# An antibody Fv against a stalk domain-containing protein of Paenibacillus peoriae

The target, a stalk domain-containing protein from Paenibacillus peoriae or possibly one domain of it, has this sequence: MQIIRSAIMVPLRVTVNPLNFKVQVGNEKETIVLDNGLVTTTLTIGTNNYYVQSSHAIGMSTPTKLSAAPTITKGNVYVPVEMYNILYSESACRI

The starting Fv is: VH: EVQLVESGGGLVQPGGSLRLSCAASGFTVSDSFNHWVRQAPGKGLEWVARILVNLGWINYADSVKGRFTISADTSKNTAYLQMNSLRAEDTAVYYCARQPDDSTLRRLDYWGQGTLVTVSS VL: DIQMTQSPSSLSASVGDRVTITCRASQDISDKLAWYQQKPGKAPKLLIYSADTLESGVPSRFSGSGSGTDFTLTISSLQPEDFATYYCQQTKDVRLTFGQGTKVEIK

Predicted complex (target, then binder):
């Protein structure tokens, strides 16, 4: 756990594994795409804009801001702790 | 103390191959980005490639894409640059450099001493 | 790729002089800029990152300023050990690019 400017940061895998997200890494612009068949989201390291939408959506999503941007520490991705609740809520609405 | 030590430079003919090594100490090579930067004699700095092992992020400069391959062996704490189809314009001192794990700043805080690669007939 | 253009390419100065080197990016890079010093036969050494943050162990006579596209490295009182070549580097894009360098020579 890390604290960055009042944000509590947790490892990405801790956030997404309980919700069965597949993790796909993008080399360009240091992006990570999460998809569990119901919800997809895109993380850009250092950018506090999270694109969360239905996996079947067509068109552009509206970015969501959280308490901090995704970061890397010792080669691992960290996200704000509240990301779990957003991903869980969006996944539950799609069931 | 963070250190990077390059090796494997030498004289090679055009079309030849060479593998450079970057032995790291004072940090774990998988915890940070490793970069190769080269400098032709009397010229400026040119970025070549980078790798972050844990996420599989690898990028190349256009001038070397398809000919060079960056890799790392975490058990030896060493990064590598495999250089194939070498050309005269690849002649340079090759530096290994570290980008620290505070990911949003792509500064190079530690550099090795460099290893010279000469591509000549 | 983001192009970095340094000015001047070289300059001559005396010990004690105030030296100013500029760097221009081809697009807005916010404060994502680093400065390096390189002496002959040696690897570059990081001086400044985030445009104005001094790396640990770098003398306070070095300072950086700028944001967006225009950046400046200043040496407030040049010392004998400061005769070197200086490079700027944008730190915004994953594909790193450097300025062409500025050689600071003794007058």
């Amino acid at each position: 756990m890390q604290i960055i400017r009042s944000a509590i940061m947790v490892p990405l895998r801790v956030t997404v594994n309980p919700l069965n997200f597949k993790v796909q890494v993008g080399n360009e612009k240091e992006t990570i795409v999460l998809d569990n068949g119901l919800v997809t989201t895109t993380l850009t390291i250092g950018t506090n804009n999270y694109y969360v939408q239905s996996s079947h959506a067509i068109g552009m999503s509206t970015p969501t801001k959280l308490s901090a941007a995704p970061t890397i520490t010792k080669g691992n991705v960290y996200v704000p702790v509240e990301m779990y609740n957003i991903l869980y809520s969006e996944s539950a609405c799609r069931i | 103390e963070v250190q990077l030590v390059e090796s494997g430079g030498g004289l090679v003919q055009p079309g030849g191959s060479l593998r450079l090594s970057c032995a790291a100490s004072g940090f774990t090579v998988s915890d940070s980005f490793n970069h190769w930067v080269r400098q032709a004699p009397g010229k400026g700095l040119e970025w070549v490639a980078r790798i972050l092992v844990n996420l599989g992020w690898i990028n190349y400069a256009d001038s070397v894409k398809g000919r060079f391959t960056i890799s790392a062996d975490t058990s030896k704490n060493t990064a590598y640059l495999q250089m194939n189809s070498l050309r005269a314009e690849d002649t340079a001192v090759y530096y290994c450099a570290r980008q620290p794990d505070d990911s949003t700043l792509r500064r190079l805080d530690y550099w090795g001493q460099g290893t010279l690669v000469t591509v000549s007939s | 790729d983001i192009q970095m253009t340094q000015s001047p390419s070289s300059l001559s100065a005396s010990v004690g002089d105030r030296v100013t080197i500029t760097c221009r990016a081809s697009q807005d890079i916010s404060d994502k800029l680093a400065w390096y010093q390189q002496k002959p036969g040696k690897a570059p050494k990081l001086l400044i990152y985030s445009a104005d943050t001094l790396e640990s162990g770098v003398p306070s006579r070095f300072s950086g300023s700028g944001s967006g596209t225009d950046f400046t490295l200043t040496i407030s009182s040049l010392q004998p050990e400061d005769f070197a070549t200086y490079y700027c580097q944008q730190t915004k894009d994953v594909r790193l690019t450097f300025g062409q360098g500025t050689k600071v020579e003794i007058k």

Numbering is sequential along each chain and follows no antibody scheme. Binder residues are marked VH or VL, and unmarked residues belong to the target. All structures are computer models, and the effects on binding are predicted by scoring them, not measured.

The site combines hydrophobic strand residues (Val25, Ile32, Ile72 and Val77) with loops bearing Glu30, Ile45, Lys74 and Gly75. In the starting model, VH Trp57 lies across the hydrophobic patch, VH Arg50 and VH Arg106 form salt bridges with Glu30, and VH Asp31 and VH Asp101 meet Lys74. Each variant is made from and compared with the baseline, the best design up to that point.

## The Glu30 loop and the Lys74 loop

With VH Arg50→Val/Asn59→Lys, both in CDR-H2, predicted binding is far weaker. VH Arg50 packs against Glu30 and pairs with its charge, whereas VH Asn59 only grazes Asn27 and Glu28. The variant cannot be placed reliably on the target, so its contacts are unknown. A short, nonpolar valine probably leaves the carboxylate less well satisfied, although the lysine may also contribute.

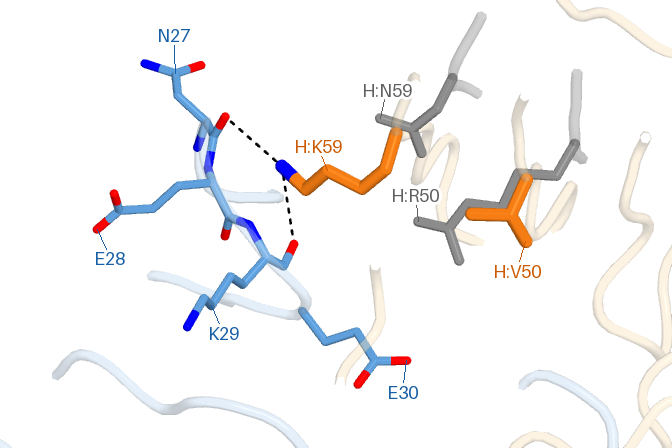
VH Arg50→Val/Asn59→Lys beside Asn27, Glu28, Lys29 and Glu30, with old side chains gray, new ones orange and target residues blue. Here and below, any dashes link polar atoms that lie close in one sampled model; some don't hold up in repeat predictions, and the text doesn't count them.

VH Asp31→Asn/Gly56→Ala/Asp101→Asn/Ser103→Arg scores far below the baseline. In the starting design, VH Asp31 of CDR-H1 and VH Asp101 of CDR-H3 hydrogen-bond to the backbone of Gly75 and Lys74, respectively, while VH Gly56 and VH Ser103 make only marginal contact. No dependable binding mode emerges for the variant. Removing negative charge near Lys74 and crowding the interface with larger side chains are both plausible causes.

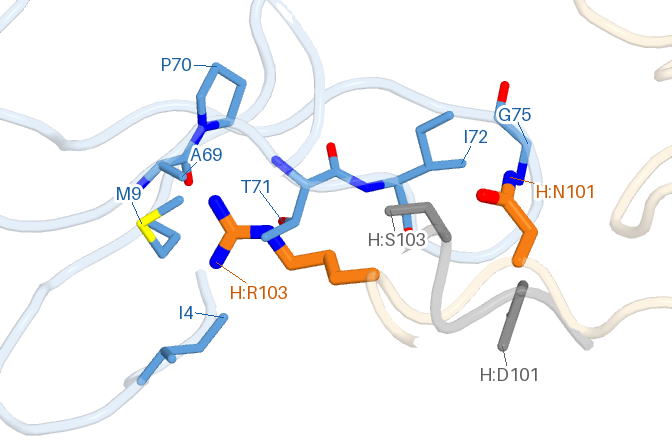
VH Asp101→Asn/Ser103→Arg, superposed on the baseline pose near Pro70, Thr71, Ile72 and Gly75.

## The hydrophobic patch and its polar borders

For VH Asp31→Glu/Trp57→Phe, predicted affinity rises, and this variant becomes the baseline. In CDR-H2, VH Phe57 keeps the tryptophan's contacts with Val25, Glu30, Ile32 and Ile72, but gives up Asn27, Ile45 and a hydrogen bond to the Gly26 backbone. VH Glu31 still rests against Lys74 without the former backbone bond to Gly75, which VH Leu52 now touches. Since contacts are mostly lost, they do not readily explain the gain. The smaller ring may sit more comfortably among the aliphatic side chains, but its effect cannot be separated from the glutamate's.

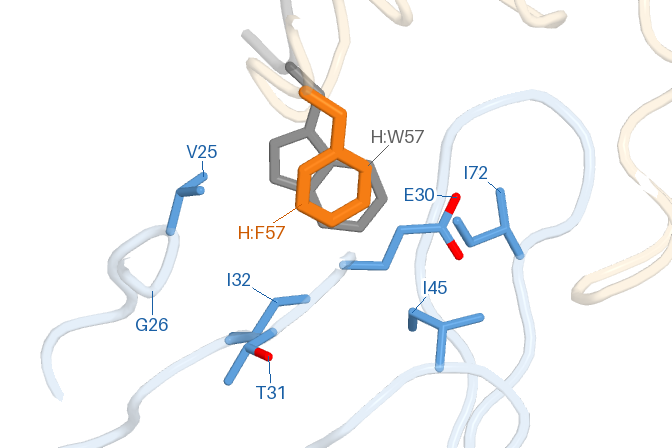
VH Trp57→Phe among Val25, Gly26, Glu30, Ile32, Ile45 and Ile72.

The calculation strongly disfavors VH Phe57→Arg/Arg106→Ser. This pair substitutes a charged group for the ring that covers Val25, Ile32 and Ile72, and removes the CDR-H3 salt bridge to Glu30. The resulting complex is too uncertain to interpret, but either burying a charge in a nonpolar patch or losing an ion pair could be costly.

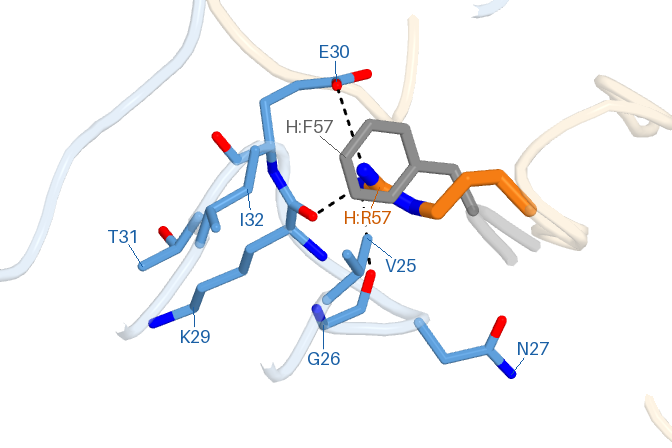
VH Phe57→Arg with Val25, Asn27, Glu30 and Ile32.

VH Ser30→His/Ser32→Tyr/Arg50→Tyr/Asp101→Ser scores far above the baseline, and all four replacements are carried forward. VH Tyr50 still packs against Glu30, with a hydrogen bond in place of the arginine's salt bridge. VH Ser101 loses the aspartate's contact with Thr73 but stays against Lys74, and its backbone hydrogen-bonds to the backbones of Lys74 and Gly75. In CDR-H1, neither VH His30 nor VH Tyr32 touches the target consistently.

Nearby, VH Phe57 now reaches Ile45, while VH Glu31 leaves Lys74 and both VH Phe33 and VH Leu52 leave Ile72. The gain may come from closer main-chain pairing by CDR-H3 and from the tyrosine at Glu30, although an indirect effect of CDR-H1 cannot be excluded.

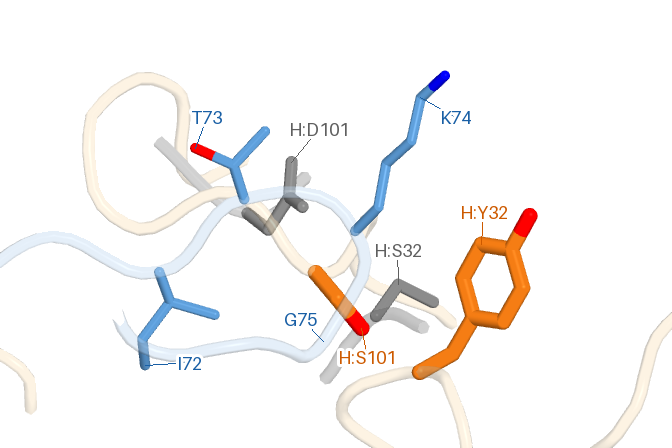
VH Ser32→Tyr/Asp101→Ser with Ile72, Thr73, Lys74 and Gly75.

## CDR-H2 and CDR-L3 around Lys29 and Glu30

When VH Tyr50→Arg/Gly56→Ile/Asp102→Val is combined with VL Asp93→Trp, predicted affinity falls sharply. In the baseline, VH Tyr50 bonds to Glu30, and VL Asp93 of CDR-L3 forms a salt bridge with Lys29. VH Gly56 and VH Asp102 merely brush Val25 and Ile72, respectively. The variant adopts no well-defined orientation. Earlier baselines accommodate VH Arg50, which suggests that the lost salt bridge or the other new side chains share responsibility.

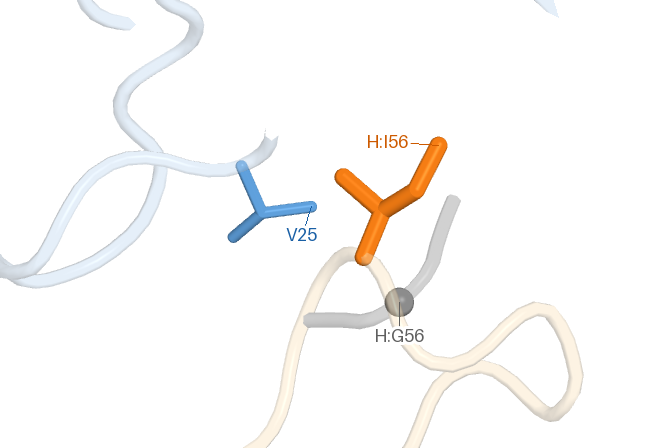
VH Gly56→Ile beside Val25, superposed on the baseline pose.

VH Tyr50→Phe/Gly56→Ala gives much weaker predicted binding. Phenylalanine lacks the hydroxyl with which tyrosine can bond to Glu30, and alanine adds a methyl group close to Val25. These small changes leave no trustworthy model of the complex. The hydroxyl may be important, or CDR-H2 may need a backbone conformation that only glycine adopts easily.

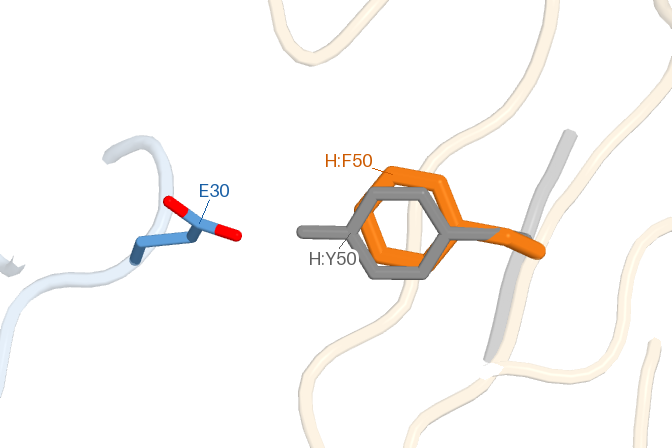
VH Tyr50→Phe next to Glu30.

## CDR-H3 and the surface around Ile72

Predicted affinity is much lower for VH Phe57→Trp/Asp102→Gly. The tryptophan retains Glu30, Ile32, Ile45 and Ile72 but loses Val25. VH Gly102 gains a backbone hydrogen bond to Ile72, while the main-chain bonds from VH Ser101 to Lys74 and Gly75, and from VH Ser103 to Ile72, disappear. New contacts of VH Glu31 and VH Asn54 with Lys74, and of VH Phe33 with Glu30, apparently do not compensate. The larger ring or the more flexible loop may shift CDR-H3 along the target.

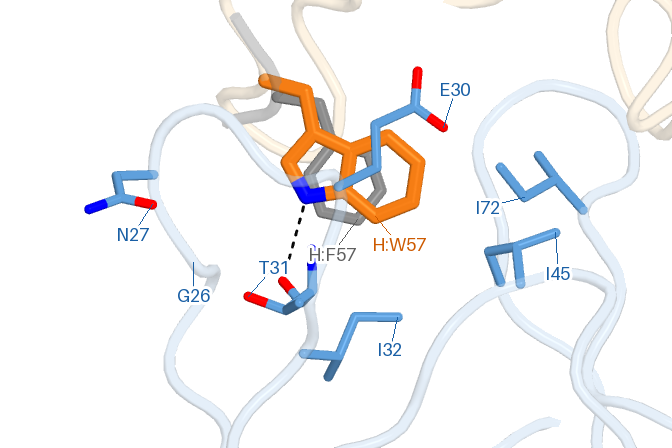
VH Phe57→Trp among Glu30, Thr31, Ile32, Ile45 and Ile72.

VH Phe33→Tyr/Phe57→Gly/Ser101→Asn with VL Asp93→Val is heavily disfavored by the calculation. VH Phe33 of CDR-H1 is peripheral in the baseline, but the other positions engage the hydrophobic patch, the Lys74 loop and Lys29. New contacts cannot be assigned with confidence. Glycine presumably leaves the patch uncovered, and valine cannot pair with the lysine's charge.

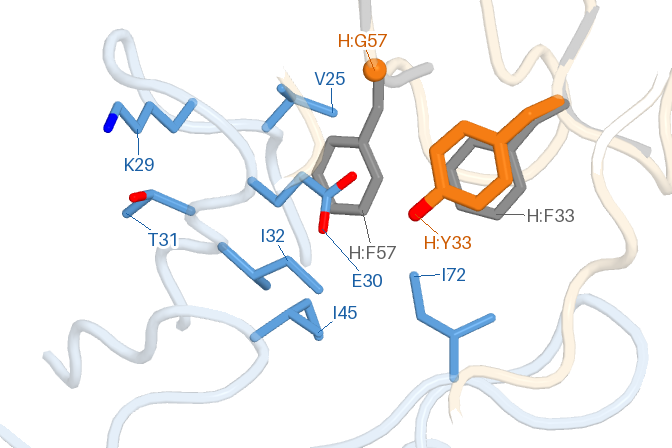
VH Phe33→Tyr/Phe57→Gly, overlaid on the baseline pose with Val25, Glu30, Ile32, Ile45 and Ile72.

## The partners of Glu30

The variant VH Tyr50→Phe/Gly56→Ile/Asn59→Ile/Arg106→Leu scores far below the baseline. It removes both the hydroxyl and the positive charge directed at Glu30, and puts branched side chains at lightly contacting positions near Val25 and Lys29. Its placement is unresolved, but such nonpolar surroundings would be expected to suit a carboxylate poorly.

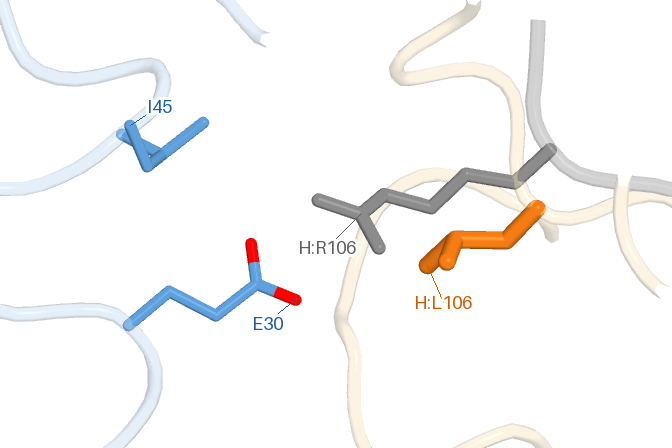
VH Arg106→Leu near Glu30 and Ile45, superposed on the baseline pose.

With VH Thr104→Ser/Arg106→Ser, confined to CDR-H3, predicted binding is again far weaker. No reliable complex is obtained. VH Thr104 only skims Thr71 and its replacement is conservative, so loss of the salt bridge from VH Arg106 to Glu30 is the likelier cause, though it is not tested alone.

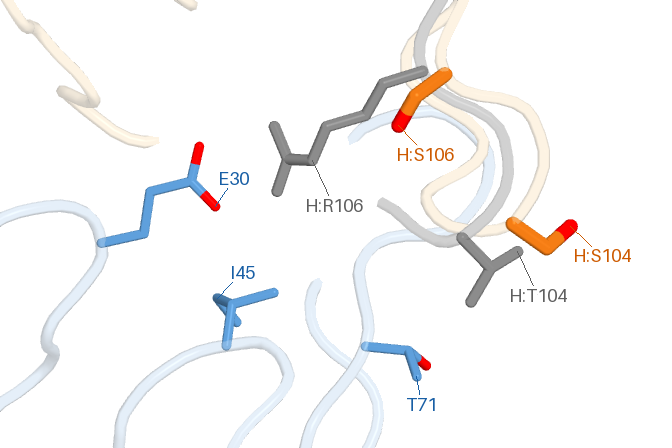
VH Thr104→Ser/Arg106→Ser, overlaid on the baseline pose with Glu30, Ile45 and Thr71.

## The Ile72–Gly75 backbone and the adjoining patch

For VH Phe57→Trp/Ser101→Asp/Ser103→Asp with VL Ser30→Asp, predicted affinity falls steeply. The two VH serines ordinarily bond to the target backbone at Ile72, Lys74 and Gly75, whereas VL Ser30 of CDR-L1 makes no persistent contact. The variant's geometry is uncertain. Aspartates are costly to strip of water and, flanking VH Asp102, may distort the loop by repulsion. The larger ring could add to the penalty.

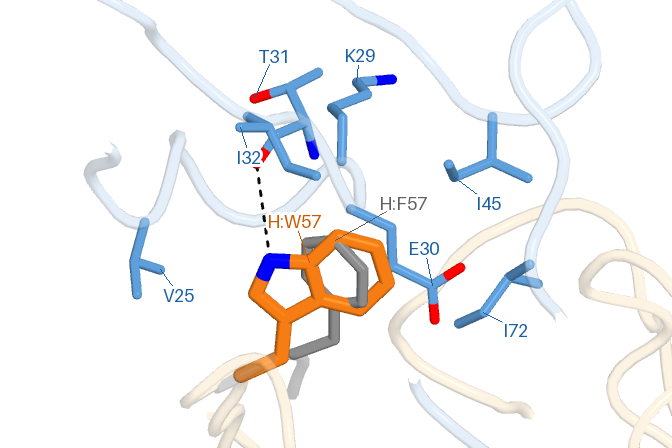
VH Phe57→Trp with Val25, Lys29, Glu30, Ile32, Ile45 and Ile72.

VH Tyr50→Trp/Ser101→Ile has a much lower predicted affinity than the baseline. Both the residue that bonds to Glu30 and the one that pairs with Lys74 and Gly75 become bulkier, and the models settle on no convincing arrangement. Tryptophan may be unable to place its donor where the hydroxyl lies, and the β-branched isoleucine may hold the backbones apart.

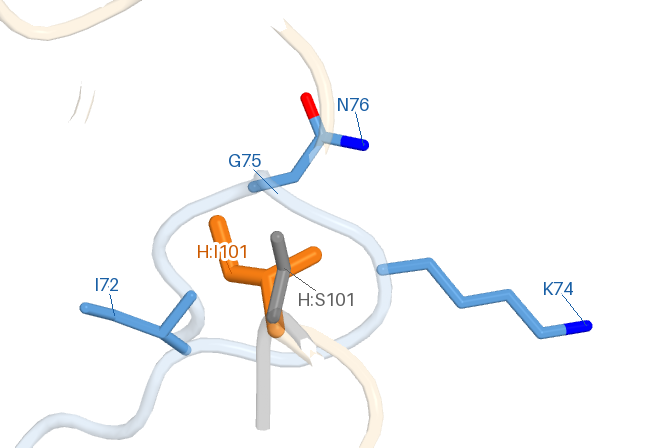
VH Ser101→Ile, superposed on the baseline pose beside Ile72, Lys74, Gly75 and Asn76.

Combining VH Phe57→Trp/Ser101→Asp/Ser103→Ile with VL Asp93→Ser makes predicted binding far weaker. The tryptophan trades Val25 for Thr31, whose backbone it hydrogen-bonds. VH Asp101 lies along Ile72, Thr73 and Lys74 and bonds to the Lys74 backbone, but the main-chain pairing is gone. VH Ile103 abandons the serine's bonds to Ile72 and touches Ile45, and VL Ser93 no longer holds Lys29. VH Glu31 and VH Asn54 gain contacts with the Lys74 loop, yet these additions seem a poor exchange for the backbone pairing and the salt bridge.

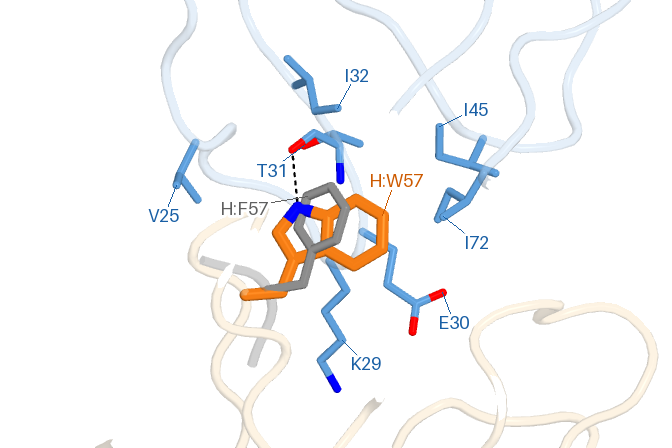
VH Phe57→Trp amid Val25, Glu30, Thr31, Ile32, Ile45 and Ile72.

VH Tyr50→Trp/Phe57→Ser is strongly disfavored by the calculation. The replacements remove the tyrosine that bonds to Glu30 and the ring that spans the hydrophobic patch, and the variant has no credible docked structure. Serine is probably too small and polar for that surface, while tryptophan may fit poorly beside Glu30.

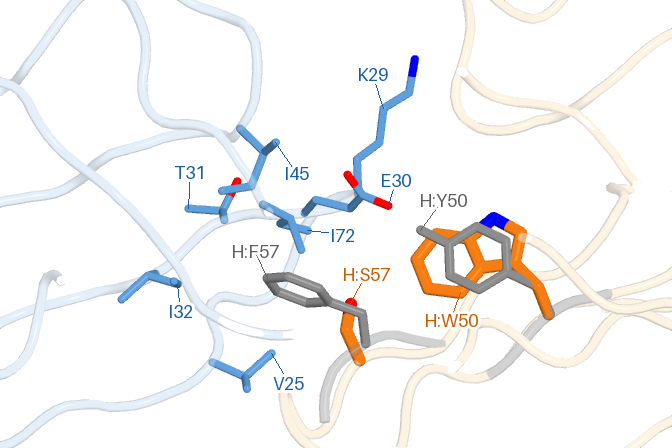
VH Tyr50→Trp/Phe57→Ser, overlaid on the baseline pose with Val25, Glu30, Ile32, Ile45 and Ile72.

## The interface as a whole

The best design carries VH Ser30→His/Asp31→Glu/Ser32→Tyr/Arg50→Tyr/Trp57→Phe/Asp101→Ser. Its predicted binding is far stronger than that of the starting Fv, and its interface is modelled with moderate confidence.

Its sequence is: VH: EVQLVESGGGLVQPGGSLRLSCAASGFTVHEYFNHWVRQAPGKGLEWVAYILVNLGFINYADSVKGRFTISADTSKNTAYLQMNSLRAEDTAVYYCARQPSDSTLRRLDYWGQGTLVTVSS VL: DIQMTQSPSSLSASVGDRVTITCRASQDISDKLAWYQQKPGKAPKLLIYSADTLESGVPSRFSGSGSGTDFTLTISSLQPEDFATYYCQQTKDVRLTFGQGTKVEIK

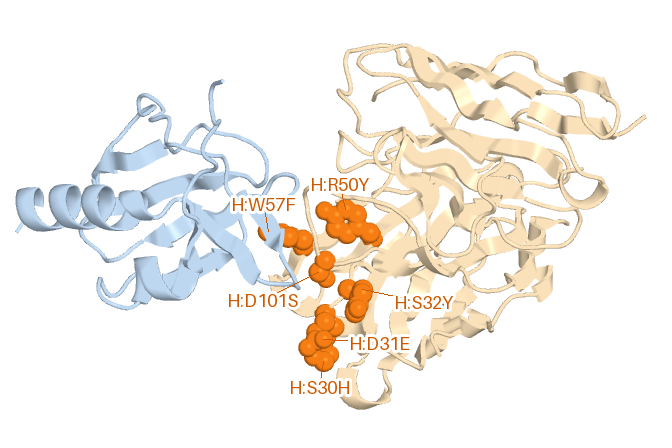
The whole complex, with the target pale blue, the binder pale orange and side chains that differ from the start as orange spheres.

Because every variant contains several replacements, preferences at single positions remain inferences. On the patch formed by Val25, Ile32, Ile45 and Ile72, the predictions favor a medium-sized aromatic ring, VH Phe57, with the aliphatic VH Leu55 alongside on Ile72 and Val77. At Glu30 they favor a hydrogen-bond donor and a positive charge, supplied by VH Tyr50 and VH Arg106. The acidic VL Asp93 pairs with Lys29, and VL Val94 rests against Lys29 and Glu30. Along Ile72 to Gly75, they favor small polar residues, VH Ser101 and VH Ser103, that let the two backbones meet.

The predictions disfavor variants that strip Glu30 or Lys29 of their polar partners, enlarge VH Gly56, exchange VH Phe57 for a larger, charged or very small residue, or put bulk or charge in place of the CDR-H3 serines.